# Reshaping a minibinder's interface with a Sulfolobaceae metallophosphoesterase

The starting design is a 71-residue minibinder modelled with its strands and a connecting loop against a metallophosphoesterase from Sulfolobaceae. Every structure and binding effect here is computed rather than measured.

Target sequence: MQVVGLGDVECPQHIINFKGILGEMEGITARKYLETNNLIITKLLDLSSDFSTPFVIVHEPPYGVGTGKILNVNVGSRLTRSRILAYRPKVVFHGHSEVQREVYFNETKVISIGSGFLGQFVIYQGEGKYIYINLND

Starting design: QKKIDSYILFINLKIRKIKEPYKKEVTVKTEDFSLRITQEATKEGGKWRFRLTIEFSDGSKSIFYSTVNVQ

This is the structural model for those sequences.
Amino acid sequence: MQVVGLGDVECPQHIINFKGILGEMEGITARKYLETNNLIITKLLDLSSDFSTPFVIVHEPPYGVGTGKILNVNVGSRLTRSRILAYRPKVVFHGHSEVQREVYFNETKVISIGSGFLGQFVIYQGEGKYIYINLND
Amino acid sequence: QKKIDSYILFINLKIRKIKEPYKKEVTVKTEDFSLRITQEATKEGGKWRFRLTIEFSDGSKSIFYSTVNVQ
Repeated sequence: MQVVGLGDVECPQHIINFKGILGEMEGITARKYLETNNLIITKLLDLSSDFSTPFVIVHEPPYGVGTGKILNVNVGSRLTRSRILAYRPKVVFHGHSEVQREVYFNETKVISIGSGFLGQFVIYQGEGKYIYINLND
Repeated sequence: QKKIDSYILFINLKIRKIKEPYKKEVTVKTEDFSLRITQEATKEGGKWRFRLTIEFSDGSKSIFYSTVNVQ
């Protein structure tokens, strides 16, 4: 099974079959590892991080949608929000949140995958299909 | 079944402060696959280690490790 990180994954070198997108706070060592090994992706299967396909992966939640929460504080990116409004993807998966949640923002389904540290994961099955996993449920 | 080889596990894994050991496990079963996810934190030499293990029950295994020293 391929593992895809949605940014800010610590020690990616310890994760077998890892690829990902960059977050805002990658350490220099982690960033260099991903770059040197060509593990940073823009497209994989029917997913894109450049909004070129209907199924999108990004690091940051869109501002003001309610899917981004860290230490019980709402977080969000105005850039992510603007790109969703411009490109109108069908589904957006994002990281940078401690809540596993889905919300419609207009016709776009916005999905926070949650935090792996909190036992929260998503399996993507292709064609916009997915499964939530939570070790605490 | 080879269908599972086209699936993707999305991960966001920023390790925060660990204050106690734990082990959590779930078995996920669908029509296409079955898997077991184990998450564990253990204290080793005054540091915390976090481990994530994913196992398939259909006769195939994919074991993923993320070991992070958190201080």

The binder's first strand makes backbone hydrogen bonds with target Q2, V4 and L6 on one side and target V122 and Y124 on the other. The following loop lies against target F117, while later strands cover target F121, I133 and L135. Each candidate is made from the working design, the best so far, and compared with it.

## The first strand and its surroundings

The I8->L variant is predicted to keep its affinity. Both side chains rest against target V4, L44, L45 and Y124, and leucine also reaches target Q2. The backbone bond to target Y124 survives, so this first-strand site seems to accept either hydrophobic shape. The working design retains I8.

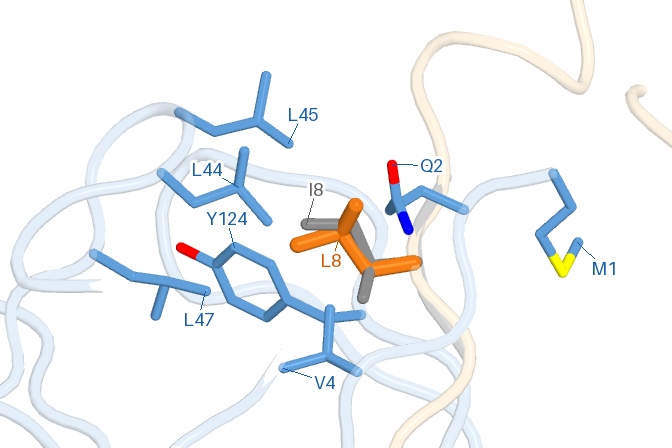
I8->L, with the old side chain gray, the new one orange, and target residues including V4, L44, L45 and Y124 blue. The close-ups each come from a single predicted structure, whose polar contacts are dashed; the text goes by what most predictions agree on, which may be fewer bonds.

The model says R16->I weakens the interface. In the binder's loop, arginine touches target F117 and forms a salt bridge with target E98. Isoleucine keeps only the former contact, and binder L13 and I15 lose their backbone bonds to target E10. A purely hydrophobic residue may be a poor neighbour for the acidic target E98, and the change is dropped.

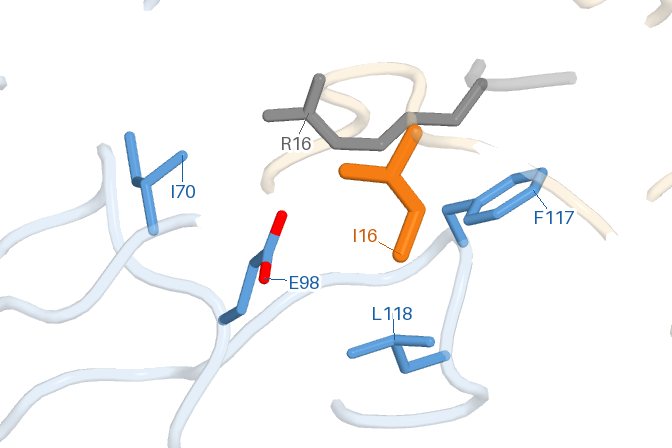
R16->I beside target I70, E98, F117 and L118.

The computed binding call for V26->S is no change. On the second strand, serine touches target L135 just as valine does, suggesting that this contact depends little on hydrophobic bulk. Valine stays.

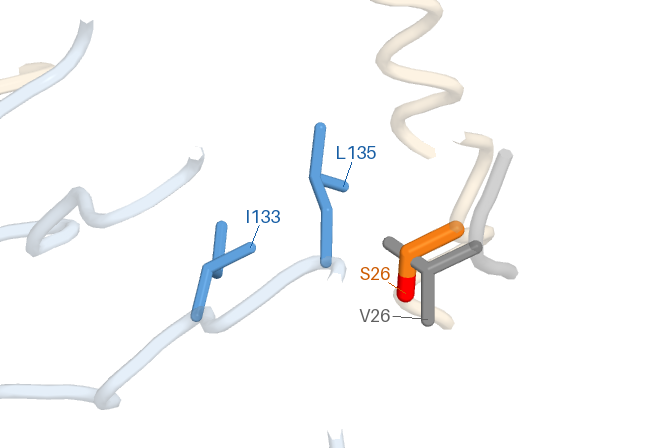
V26->S beside target I133 and L135.

The binder bearing S6->P is expected to stick about as well as the working design. Just ahead of the first strand, serine only grazes target L45, whereas the proline ring settles against it. Elsewhere, binder Q39 gains a hydrogen bond to the target F117 backbone and binder I4 leaves target M1. These shifts may offset each other, and serine is retained.

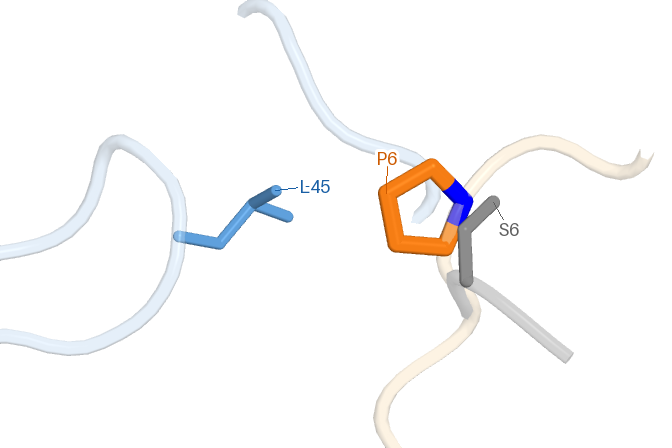
S6->P beside target L45.

Variant L9->Y behaves in the model as a severely compromised binder. Leucine sits against target M1 and F121 while its backbone pairs with target Q2 and V4. The variant cannot be placed reliably, so its contacts are unknown, but a large ring with a hydroxyl may not fit where the strands meet. Leucine stays.

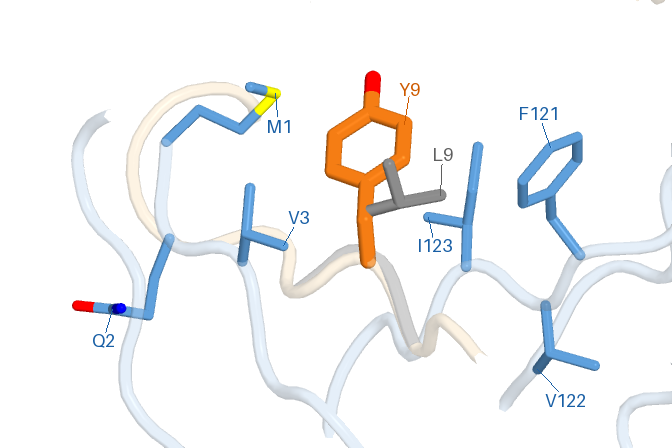
L9->Y among target M1, Q2, V3, F121, V122 and I123.

Next door, F10->Q sharply weakens predicted affinity. Phenylalanine occupies a hydrophobic pocket lined by target V4, L47, I57, F93, I113, V122 and Y124. No dependable pose emerges with glutamine, plausibly because burying an amide without hydrogen-bond partners is costly. This candidate is set aside.

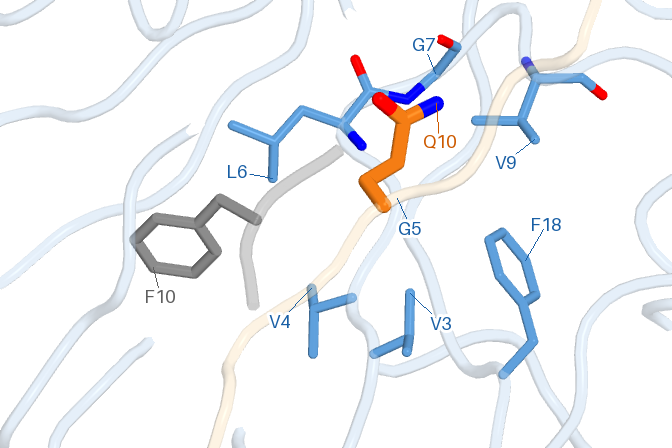
F10->Q, with the variant laid onto the earlier design's pose, near target V3, V4, L6, V9 and F18.

## The loop and the sheet around target F117 and F121

The K14->Y variant loses predicted affinity. This loop lysine only brushes target D8, E10 and F117, and tyrosine makes similarly faint contact with target D8, M25, S115 and F117. Meanwhile, binder I15 loses its backbone bond to target E10, and binder I4 and L9 slip off target M1 and F121, respectively. The ring may disturb the fit without finding a pocket of its own, so lysine remains.

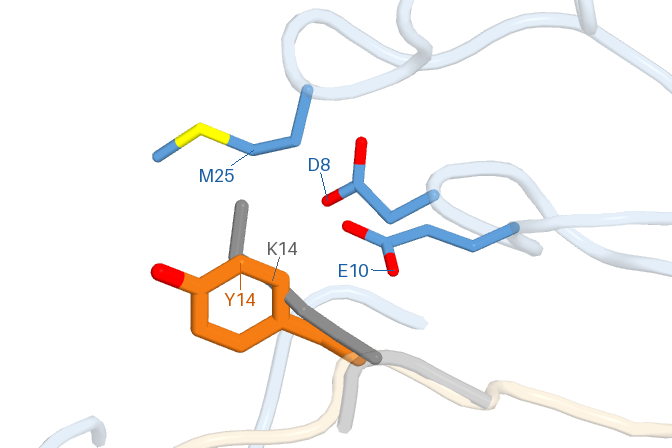
K14->Y near target D8, E10 and M25.

According to the model, Q39->R strengthens the interface. On the third strand, glutamine bonds to the target G116 backbone and touches target L135. Arginine instead bonds to the target F117 backbone, lies against target G119 and forms a salt bridge with target D137. Its length and positive charge probably suit this acidic end of the target chain.

Elsewhere, binder K24 gains a bond to the target D137 backbone, binder I54 meets target F121, and binder S66 bonds to target E10, although binder L13 and I15 lose their bonds to that glutamate. This candidate becomes the working design.

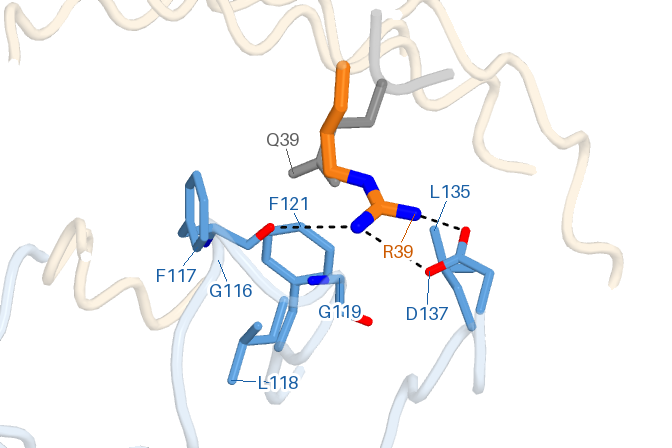
Q39->R among target G116, F117, G119, L135 and D137.

For N12->H, the predicted effect on binding is about neutral. At the start of the loop, asparagine hydrogen-bonds to the backbone of target S97 and G114. Histidine bonds instead to target D8 and the target H96 backbone, while preserving contact with target G95 and I113 and backbone pairing with target G116. One polar network apparently substitutes for another, and asparagine is kept.

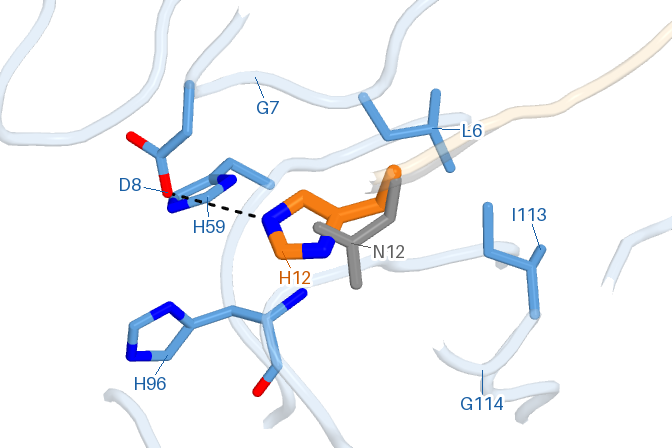
N12->H near target D8, H96, I113 and G114.

The binder bearing I54->R is predicted to stick far worse than the working design. The fourth-strand isoleucine rests on target F121, while the arginine variant yields no trustworthy bound structure. A long, charged side chain probably disrupts this hydrophobic face, and the change is discarded.

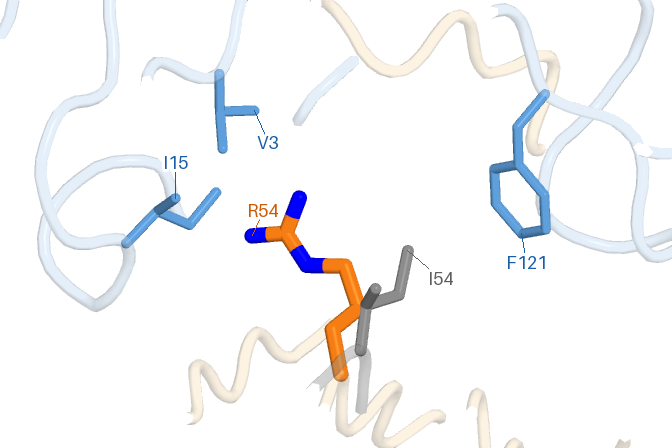
I54->R, with the variant laid onto the earlier design's pose, near target V3, I15 and F121.

## Along the target's C-terminal stretch

Variant V28->I is modelled as roughly equivalent to the working design. On the second strand, valine touches target I133, and the larger isoleucine also reaches target L135. The added hydrophobic contact brings no clear benefit, so valine remains.

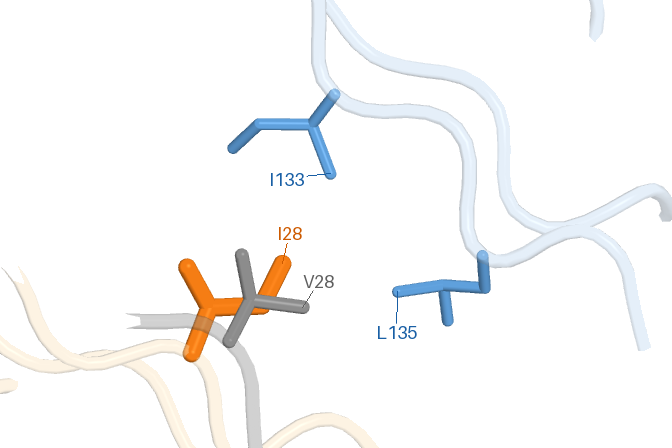
V28->I beside target I133 and L135.

On the third strand, F33->W leaves predicted affinity about where it is. Phenylalanine contacts target I123 and I131, while tryptophan keeps only the first of these. The site appears to tolerate either aromatic ring, and phenylalanine stays.

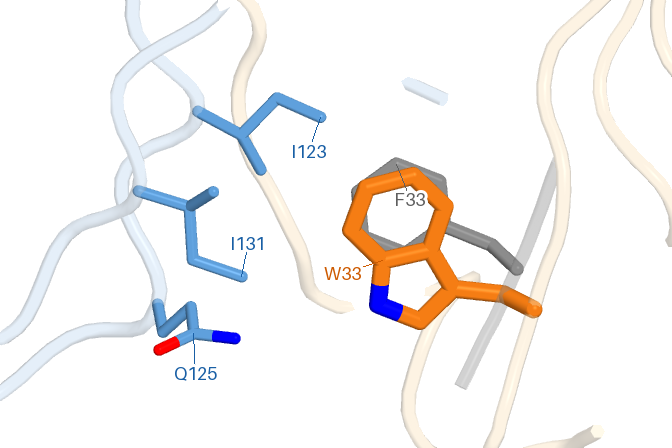
F33->W near target I123, Q125 and I131.

The R39->H variant suffers a large loss of predicted affinity. Histidine touches target L135 but gives up arginine's salt bridge with target D137, its bond to the target F117 backbone and its contact with target G119. Binder K24 also loses its bond to target D137, and binder I54 leaves target F121. Shorter and mostly neutral, histidine seems unable to supply either the charge pairing of arginine or the bond to the target backbone that both arginine and glutamine make. Arginine is retained.

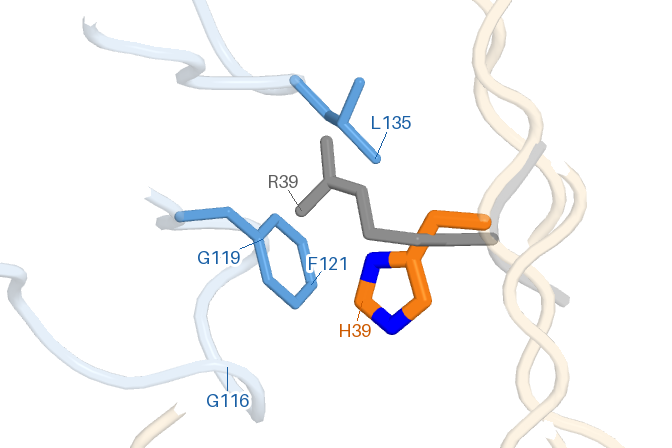
R39->H, with the old binder laid onto the new pose, near target G116, G119, F121 and L135.

## The hydrophobic pocket and the glutamate-bearing loops

The model says F10->I strengthens the interface. Like phenylalanine, isoleucine contacts target F93, I113, V122 and Y124 and keeps the backbone pairing. It gives up target V4, L47 and I57 and picks up target L6. Nearby, binder Y7 pairs with the target Q2 backbone and binder N12 bonds to the target H96 backbone, though binder R39 loses its bond to target F117.

Unlike glutamine, isoleucine keeps the pocket nonpolar, and its compact, strand-favoring shape may let the neighbouring backbone seat better. The change joins Q39->R in the working design.

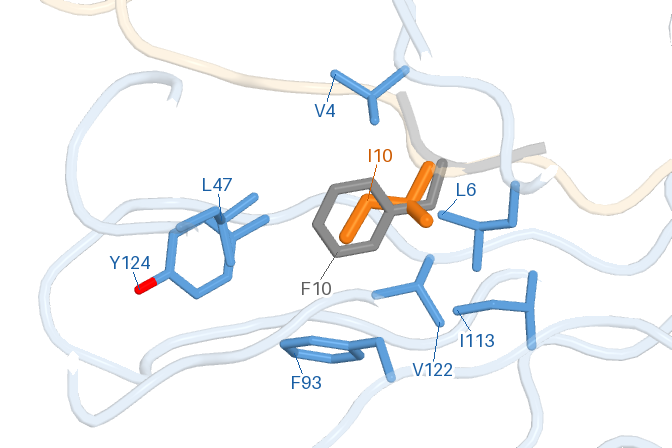
F10->I among target V4, L6, L47, F93, I113, V122 and Y124.

The computed binding call for S66->Q is a loss. In the working design, this fifth-strand serine touches target F117. Glutamine keeps that contact and adds one with target E10, but binder Y7 loses its backbone pairing with target Q2. The local contacts do not clearly explain the result, and serine stays.

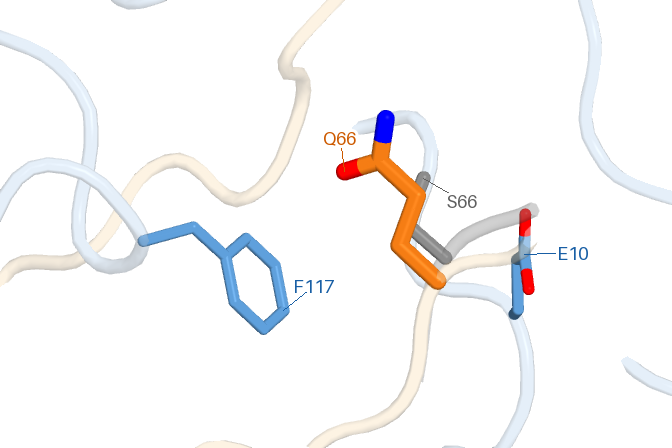
S66->Q beside target E10 and F117.

The binder bearing R16->H is expected to stick better than the working design. By now, the loop arginine has no salt bridge with target E98. It bonds to that residue through its own backbone and lies against target I70 and L71, and histidine preserves all of this. Elsewhere, binder R39 regains its bond to target F117, and binder I11 and F56 meet target V3 and I16, respectively, while some contacts lapse, including that between binder Y7 and target Q2.

A compact polar ring may suit this partly hydrophobic, partly acidic surface. Isoleucine was tried when the loop had different contacts, so the two substitutions are not directly comparable. Histidine is carried forward.

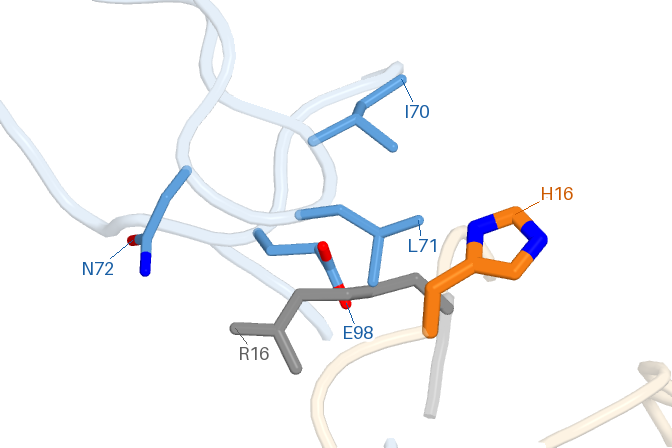
R16->H near target I70, L71, N72 and E98.

## The whole interface

The best design overall is F10->I + R16->H + Q39->R. It is predicted to bind far better than the starting design, and its interface is modelled with confidence.

Final design: QKKIDSYILIINLKIHKIKEPYKKEVTVKTEDFSLRITREATKEGGKWRFRLTIEFSDGSKSIFYSTVNVQ

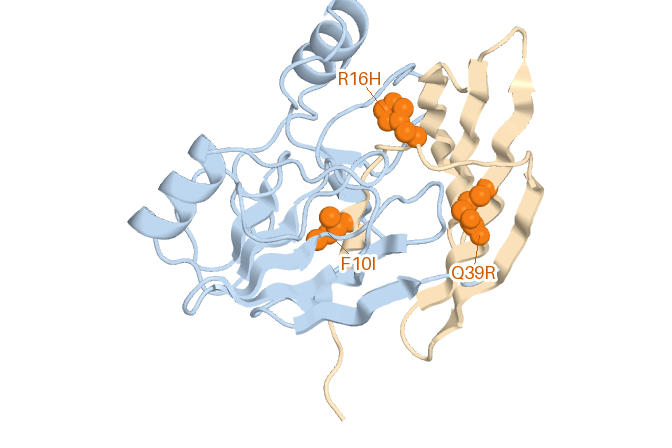
The final complex, with the target pale blue, the binder pale orange, and the side chains from F10->I + R16->H + Q39->R as orange spheres.

The predictions favor a binder whose first strand pairs with the target backbone on both sides and carries hydrophobic side chains at positions 8 to 11. Leucine suits binder position 9, and isoleucine at position 10 suits the pocket around target F93 and I113. Binder position 39 favors arginine, which can reach both target D137 and the target F117 backbone. In the binder's loop, position 12 accepts the hydrogen-bonding asparagine or histidine, and position 16 favors histidine when it lies against target I70 and L71.

Binder positions 6, 8, 26, 28 and 33 tolerate the alternatives tried without predicted benefit. The predictions disfavor tyrosine at binder position 14, glutamine at 66 and, at least in the starting loop, isoleucine at 16. They argue most strongly against tyrosine at binder position 9, histidine at 39, and polar or charged replacements at its hydrophobic contacts, as with glutamine at 10 and arginine at 54.